Nanobody variants against a DUF2493 domain-containing protein

The site on this DUF2493 domain-containing protein from Pseudomonadota posed a mixed chemical problem. Small and aromatic nonpolar side chains lay among arginines on a helix, and a nearby strand offered backbone groups for hydrogen bonding. A binder had to cover the nonpolar surface without leaving buried polar groups unpaired.

Target sequence: MRLLICAGRHYADSGHCRRVLDAFQRAHPVRVLIHGGNRHLGGEIEEWAREQGIDLVRYPPNWQRHGKSAERLRNHFMLRDSRPDVVIALPGGEDTEELLAQARAAGLQTLSLATPNTTHPL

Starting nanobody: EVQLVESGGGLVQPGRSLTLSCAASGFTFSSYQMGWYRQAPGKQRELVAAIFDEIILTADSVKGRFTISRDNAKNSIYLQMNSLRPEDTALYYCARIMQYDGRDGLVWGQGTQVTVSS

A model of the two together, with the target as the first chain:
Amino acid sequence: MRLLICAGRHYADSGHCRRVLDAFQRAHPVRVLIHGGNRHLGGEIEEWAREQGIDLVRYPPNWQRHGKSAERLRNHFMLRDSRPDVVIALPGGEDTEELLAQARAAGLQTLSLATPNTTHPL
Amino acid sequence: EVQLVESGGGLVQPGRSLTLSCAASGFTFSSYQMGWYRQAPGKQRELVAAIFDEIILTADSVKGRFTISRDNAKNSIYLQMNSLRPEDTALYYCARIMQYDGRDGLVWGQGTQVTVSS
């Protein structure tokens, strides 16, 4: 399976990221991991992939060439070029909305995290 | 002899709710990750929601409308489906997701039909 993972710029919980990746791989063995290069998480995602023997593809924005449009143009190219089977959005809110909208328009399955029912205390 | 028995499907009007249940037997329920998948006519089976310890993954198409839950004491998982839409029409499958050791694939129930139409 070709997995694209994205997160908001403020999402920094590497332990949670690993647990999400591990949980998904149990259900659907990942062959290729695709990501856009989050400042905090990019290294962690790549370390996880190396530990699992999973192929990596990174799509960094070209800030020098495209300036303010760099992330949007990267997202368009990343989705078309990498051809993911599924997209997982880690917490990110508006930071990930543009990518997810493009992924849905392309007919890709997108998965998001949900909080467990809070009416069942610990 | 792992068994997964889905129930709670039916025909409902758009905007209504259903609760799916899955009763599991033949394995140590609390040791396995569980999920709901669905297959619409002419489409591939897709993940709807999965529960992995504290991690819940939900398909974006049902986010905010569907909630997976788990009761280990009853060996059961549930799917609460609110604000149902015609595009939610599918055969819904309970699945036992195997442990990371990778020995076996997904185990499926027989499925329960959900049809959303006027």

All structures and outcomes here were computed, and none was measured in a laboratory. Numbering runs sequentially along each chain and follows no antibody scheme.

In the starting model, CDR2 residues Ile56 and Thr58 and framework Asp60 paired their backbones with target Ala114, Ser112 and Thr110, respectively. Binder Phe52, Ile55 and Leu57, with Ile97 of CDR3, rested against the helix, while binder Glu54 and Asp60 formed salt bridges with target Arg19 and Arg104. Each variant was built from, and compared with, the best design so far, called the parent.

The first variant combined T58K in CDR2 with D101R in CDR3 and ranked better, becoming the parent. Lys58 kept the backbone hydrogen bond to target Ser112. Asp101 had lacked a steady partner, whereas the longer Arg101 hydrogen-bonded to target Gln52, including its backbone. That added reach may have helped, although neither mutation was tested alone.

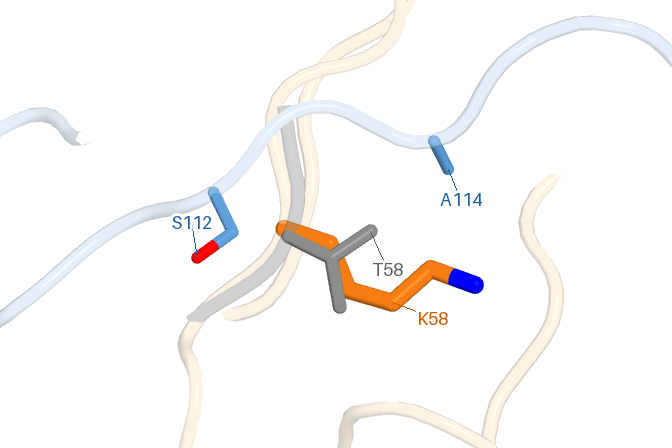
T58K beside target Ser112 and Ala114, with the old side chain gray, the new one orange and target residues blue. Throughout, dashed lines are the polar contacts of just the one model drawn; the text counts only contacts that most of the models share.

K58Y left the ranking about level, so Lys58 stayed. Tyrosine preserved the backbone bond to target Ser112 and leaned on target Ala114. The pose shifted, bringing binder Lys63 to the strand while binder Phe52 and Leu57 lost contact with target Arg26 and Phe24. Gains along the strand may have offset losses on the helix.

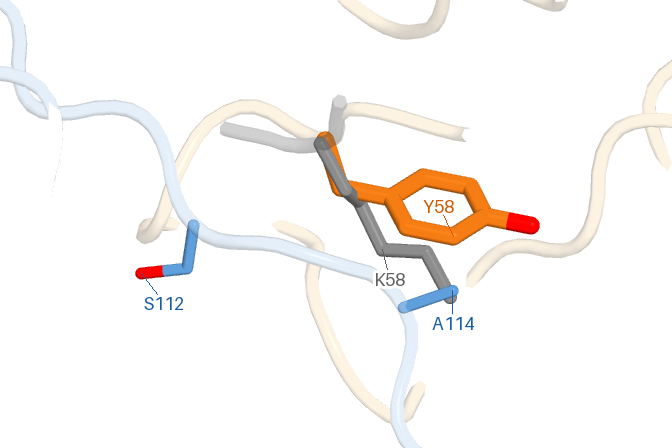
K58Y with target Ser112 and Ala114.

Q33V in CDR1, together with R103T in CDR3, was strongly disfavored by the calculation. In the parent, Gln33 had only grazed target Ala23, Arg26 and Ala27, and Arg103 had made no lasting contact. The variant could not be placed reliably on the target. Those sparse contacts did not explain so large a drop, and neither mutation could be singled out.

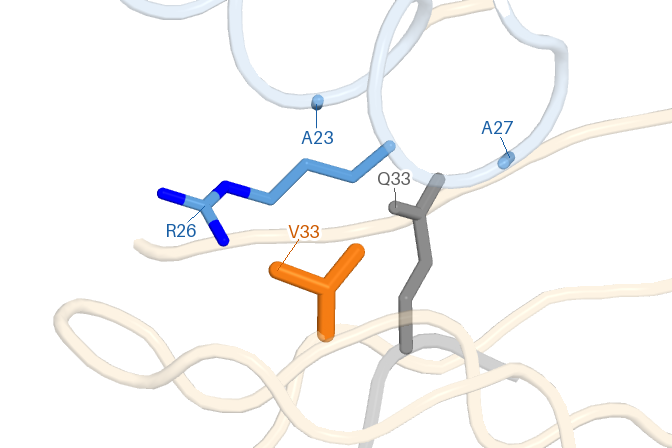
Q33V near target Ala23, Arg26 and Ala27.

I97Y in CDR3 ranked better and was carried forward. Tyrosine lay against target Ala27, as isoleucine had. Nearby, binder Phe52 exchanged contact with target Arg26 for Ala23, while binder Ile55 and Leu57 drew away from target Ala23 and Phe24. Packing along the helix was thus rearranged, but it offered no clear reason for the gain.

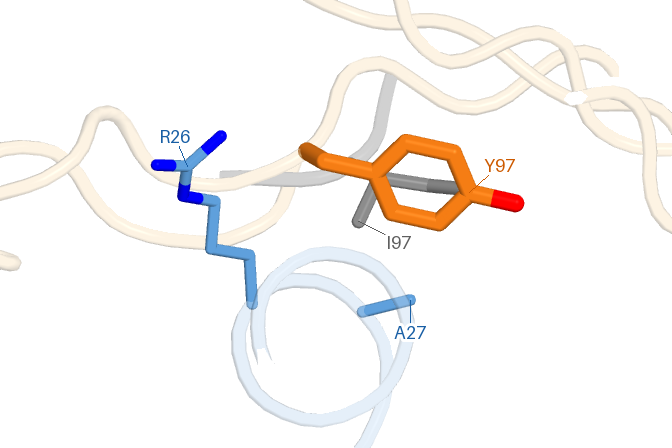
I97Y alongside target Arg26 and Ala27.

The calculation disfavored I56E in CDR2. Glutamate retained both the backbone hydrogen bond and the packing with target Ala114, and binder Asp53 even gained a salt bridge to target Arg26. The cost may have come from the side chain itself: isoleucine is nonpolar and beta-branched, which suits an extended strand, whereas a carboxylate is costly to shield from water.

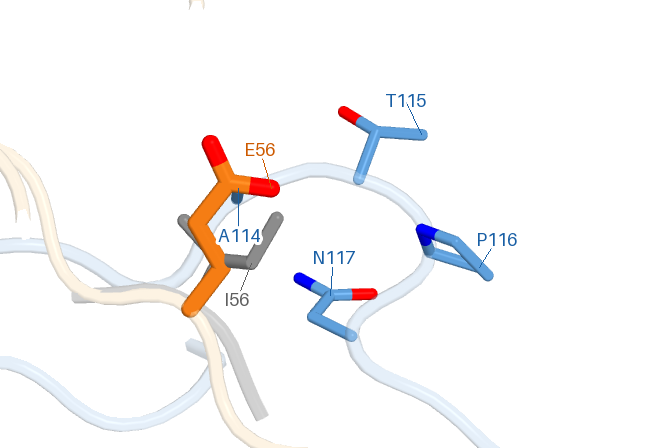
I56E with target Ala114, Thr115, Pro116 and Asn117.

F52E, also in CDR2, ranked worse. The phenyl ring had covered target Ala23 and Ala27. Glutamate gave up that packing for a salt bridge with target Arg26, and binder Gln33 gained a hydrogen bond to the backbone of target Ala23. These polar interactions apparently did not repay the loss of a nonpolar cover over the alanines.

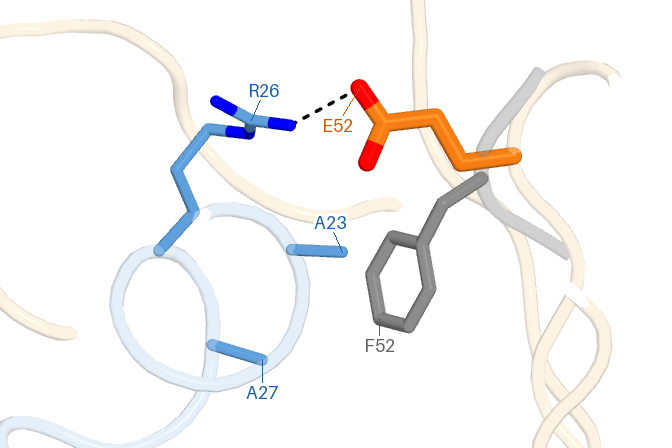
F52E beside target Ala23, Arg26 and Ala27.

With A59I in CDR2, the design ranked worse. Alanine had only brushed target Gln109, Thr110 and Leu111. Isoleucine pressed against Gln109 and Leu111 of that stretch, but the binder's framework Leu47 lost its backbone hydrogen bond to target Gln109. The extra bulk may have wedged apart surfaces that had fitted closely around a methyl group.

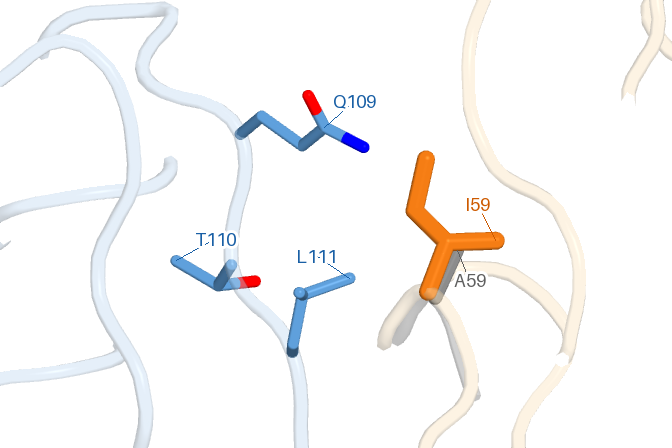
A59I next to target Gln109, Thr110 and Leu111.

F52D ranked far worse than the parent. It removed the ring that had lain over target Ala23 and Ala27, and no dependable pose emerged. Both acidic replacements had now been disfavored, suggesting that this patch preferred a nonpolar partner. Aspartate may have fared worse because it was too short to reach target Arg26 as glutamate had.

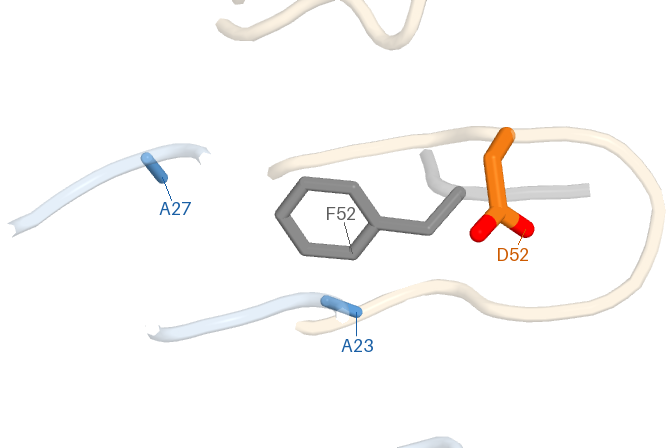
F52D laid onto the parent's pose, with target Ala23 and Ala27.

M98Q in CDR3 was favored by the calculation and joined the parent. Methionine had packed against target Arg26 and Pro29, whereas glutamine made only glancing contact with that arginine in this model. An amide may suit the polar surroundings better than a thioether, but the contacts alone did not account for the improvement.

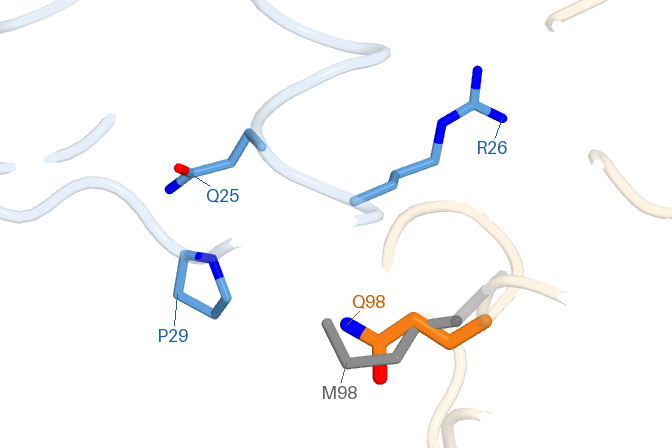
M98Q with target Gln25, Arg26 and Pro29.

The I56F variant ranked worse. Phenylalanine made the same backbone bond and packing with target Ala114 that isoleucine had, so the contacts did not distinguish them. Since an aromatic residue and an acidic one had both lost ground here, nonpolar character alone seemed insufficient. The compact, strand-favoring shape of isoleucine was an explanation that fitted both results.

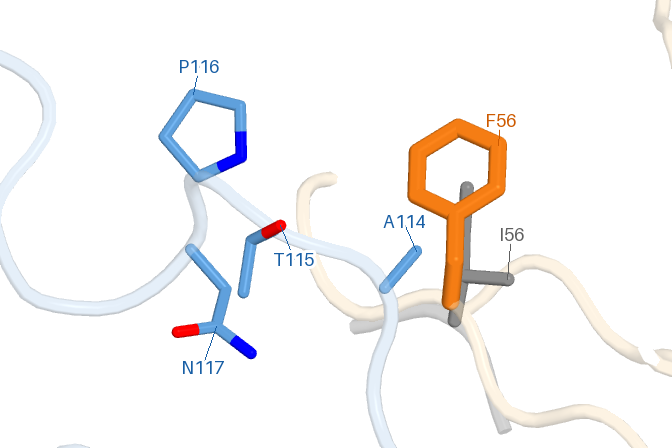
I56F near target Ala114, Thr115, Pro116 and Asn117.

Y97G ranked better, and glycine replaced tyrosine in the parent. The packing on target Ala27 disappeared, leaving only a faint touch on target Arg26. Binder Gln33, however, settled against target Ala23 and Arg26 and hydrogen-bonded to the alanine's backbone. Binder Tyr37 lost its hydrogen bond to target His28, and binder Phe52 and Ile55 lost packing on target Ala23 and Val20. Removing the ring may have let Gln33 approach the helix. Size alone was no guide, since tyrosine had itself outranked the smaller isoleucine.

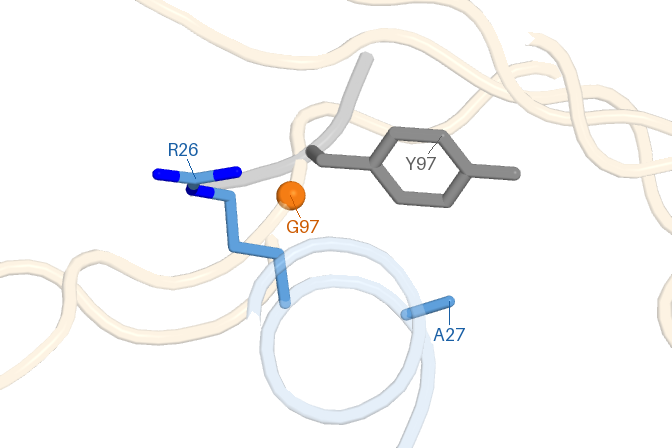
Y97G beside target Arg26 and Ala27.

R101W and L106F, made together in CDR3, ranked far worse. Arg101 by then only skimmed target Glu51, and tryptophan found no steady partner. Phe106 packed against target Ala27, which leucine had scarcely touched, while binder Tyr37 and Leu47 lost their contacts with that alanine and binder Leu57 left target Ala23. Other contacts formed, including a restored bond from binder Tyr37 to target His28. Crowding by Phe106 or an exposed Trp101 could have been responsible, but their effects were not separated.

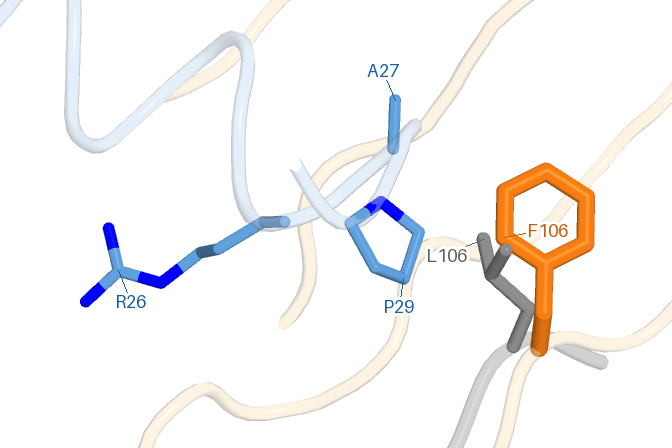
L106F with target Arg26, Ala27 and Pro29.

I55L in CDR2 was disfavored. Isoleucine had rested on target Arg19, and leucine kept that contact while also reaching target His16 and Leu113. Elsewhere, binder Tyr100 lost its packing against target Gln52. Touching more of the target was therefore not enough, perhaps because of that loss or because beta-branching had helped shape CDR2.

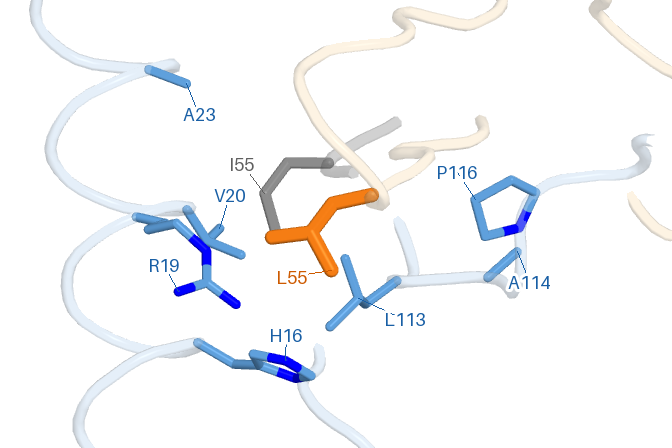
I55L among target residues including His16, Arg19, Val20 and Leu113.

The CDR2 pair D53L and L57M was heavily disfavored by the calculation. Asp53 had held no steady target contact, while Leu57 had nestled against target Ala23 and Phe24. The variant had no trustworthy placement. Losing the aspartate might have disturbed the loop, or flexible methionine might have fitted the helix poorly, and the paired change left both possibilities open.

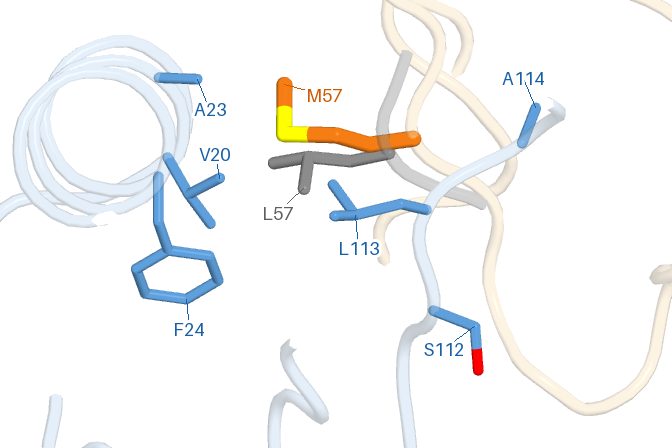
L57M laid onto the parent's pose, with target residues including Val20, Ala23, Phe24 and Leu113.

L57Y, made alone, ranked far worse. The leucine's contacts with target Ala23 and Phe24 gave way to a complex that could not be modelled with confidence. This position sat between the target's helix and strand, where there was probably too little room for a rigid ring with a hydroxyl group. The result showed that changing Leu57 could suffice for a large drop.

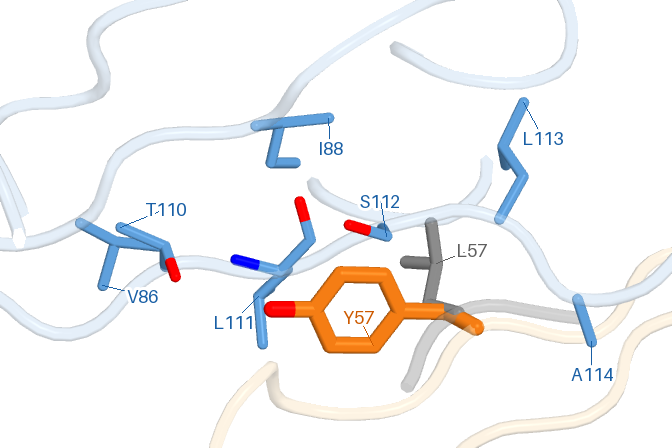
L57Y laid onto the parent's pose, with target residues including Val86, Ile88, Leu111 and Leu113.

The calculation strongly disfavored Q33K in CDR1. Glutamine had hydrogen-bonded to the backbone of target Ala23 and packed against target Ala23 and Arg26, but the lysine variant yielded no reliable arrangement. Lysine would have put a positive charge beside that arginine. Loss of the amide was another plausible cause, consistent with the earlier valine variant, although that one had carried a second mutation.

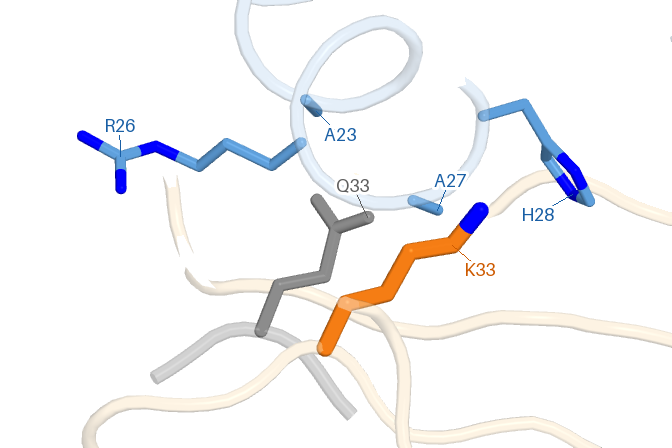
Q33K with target Ala23, Arg26, Ala27 and His28.

The best design overall was the parent established by Y97G. It carried T58K, I97G, M98Q and D101R relative to the start, ranked far better than the start, and had a confidently predicted interface. In its final model, binder Gln98 hydrogen-bonded to the backbones of target Gln25 and Arg26 and lay against target Arg26 and Pro29.

Final nanobody: EVQLVESGGGLVQPGRSLTLSCAASGFTFSSYQMGWYRQAPGKQRELVAAIFDEIILKADSVKGRFTISRDNAKNSIYLQMNSLRPEDTALYYCARGQQYRGRDGLVWGQGTQVTVSS

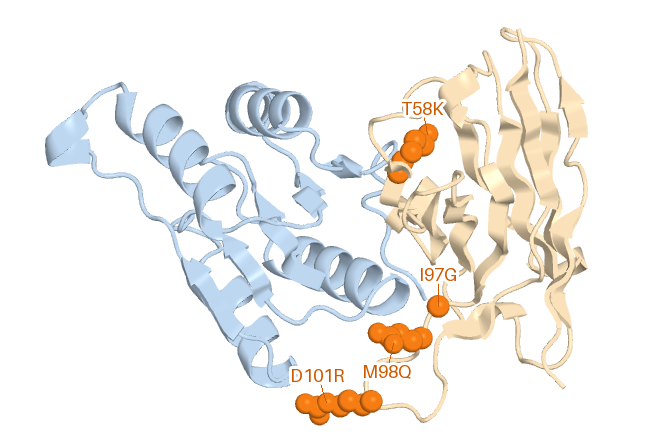
The whole final complex, with the target pale blue, the binder pale orange and side chains that differ from the start as orange spheres.

Taken together, the predictions favored a binder that paired with the target's strand through the backbones of positions 56, 58 and 60. Isoleucine was preferred at 56 and neighboring 55, lysine and tyrosine served about equally at 58, and small alanine outranked isoleucine at 59. Against the helix, they favored nonpolar Phe52 and Leu57, neutral amides at binder positions 33 and 98, and glycine at 97. Binder Glu54 and Asp60 supplied salt bridges to target Arg19 and Arg104, and binder Tyr37, Leu47 and Tyr100 added packing, though none of these was varied. The changes to avoid, according to the predictions, were acids at binder positions 52 and 56, aromatic rings at 56 and 57, lysine at 33, and new packing that came at the expense of established contacts.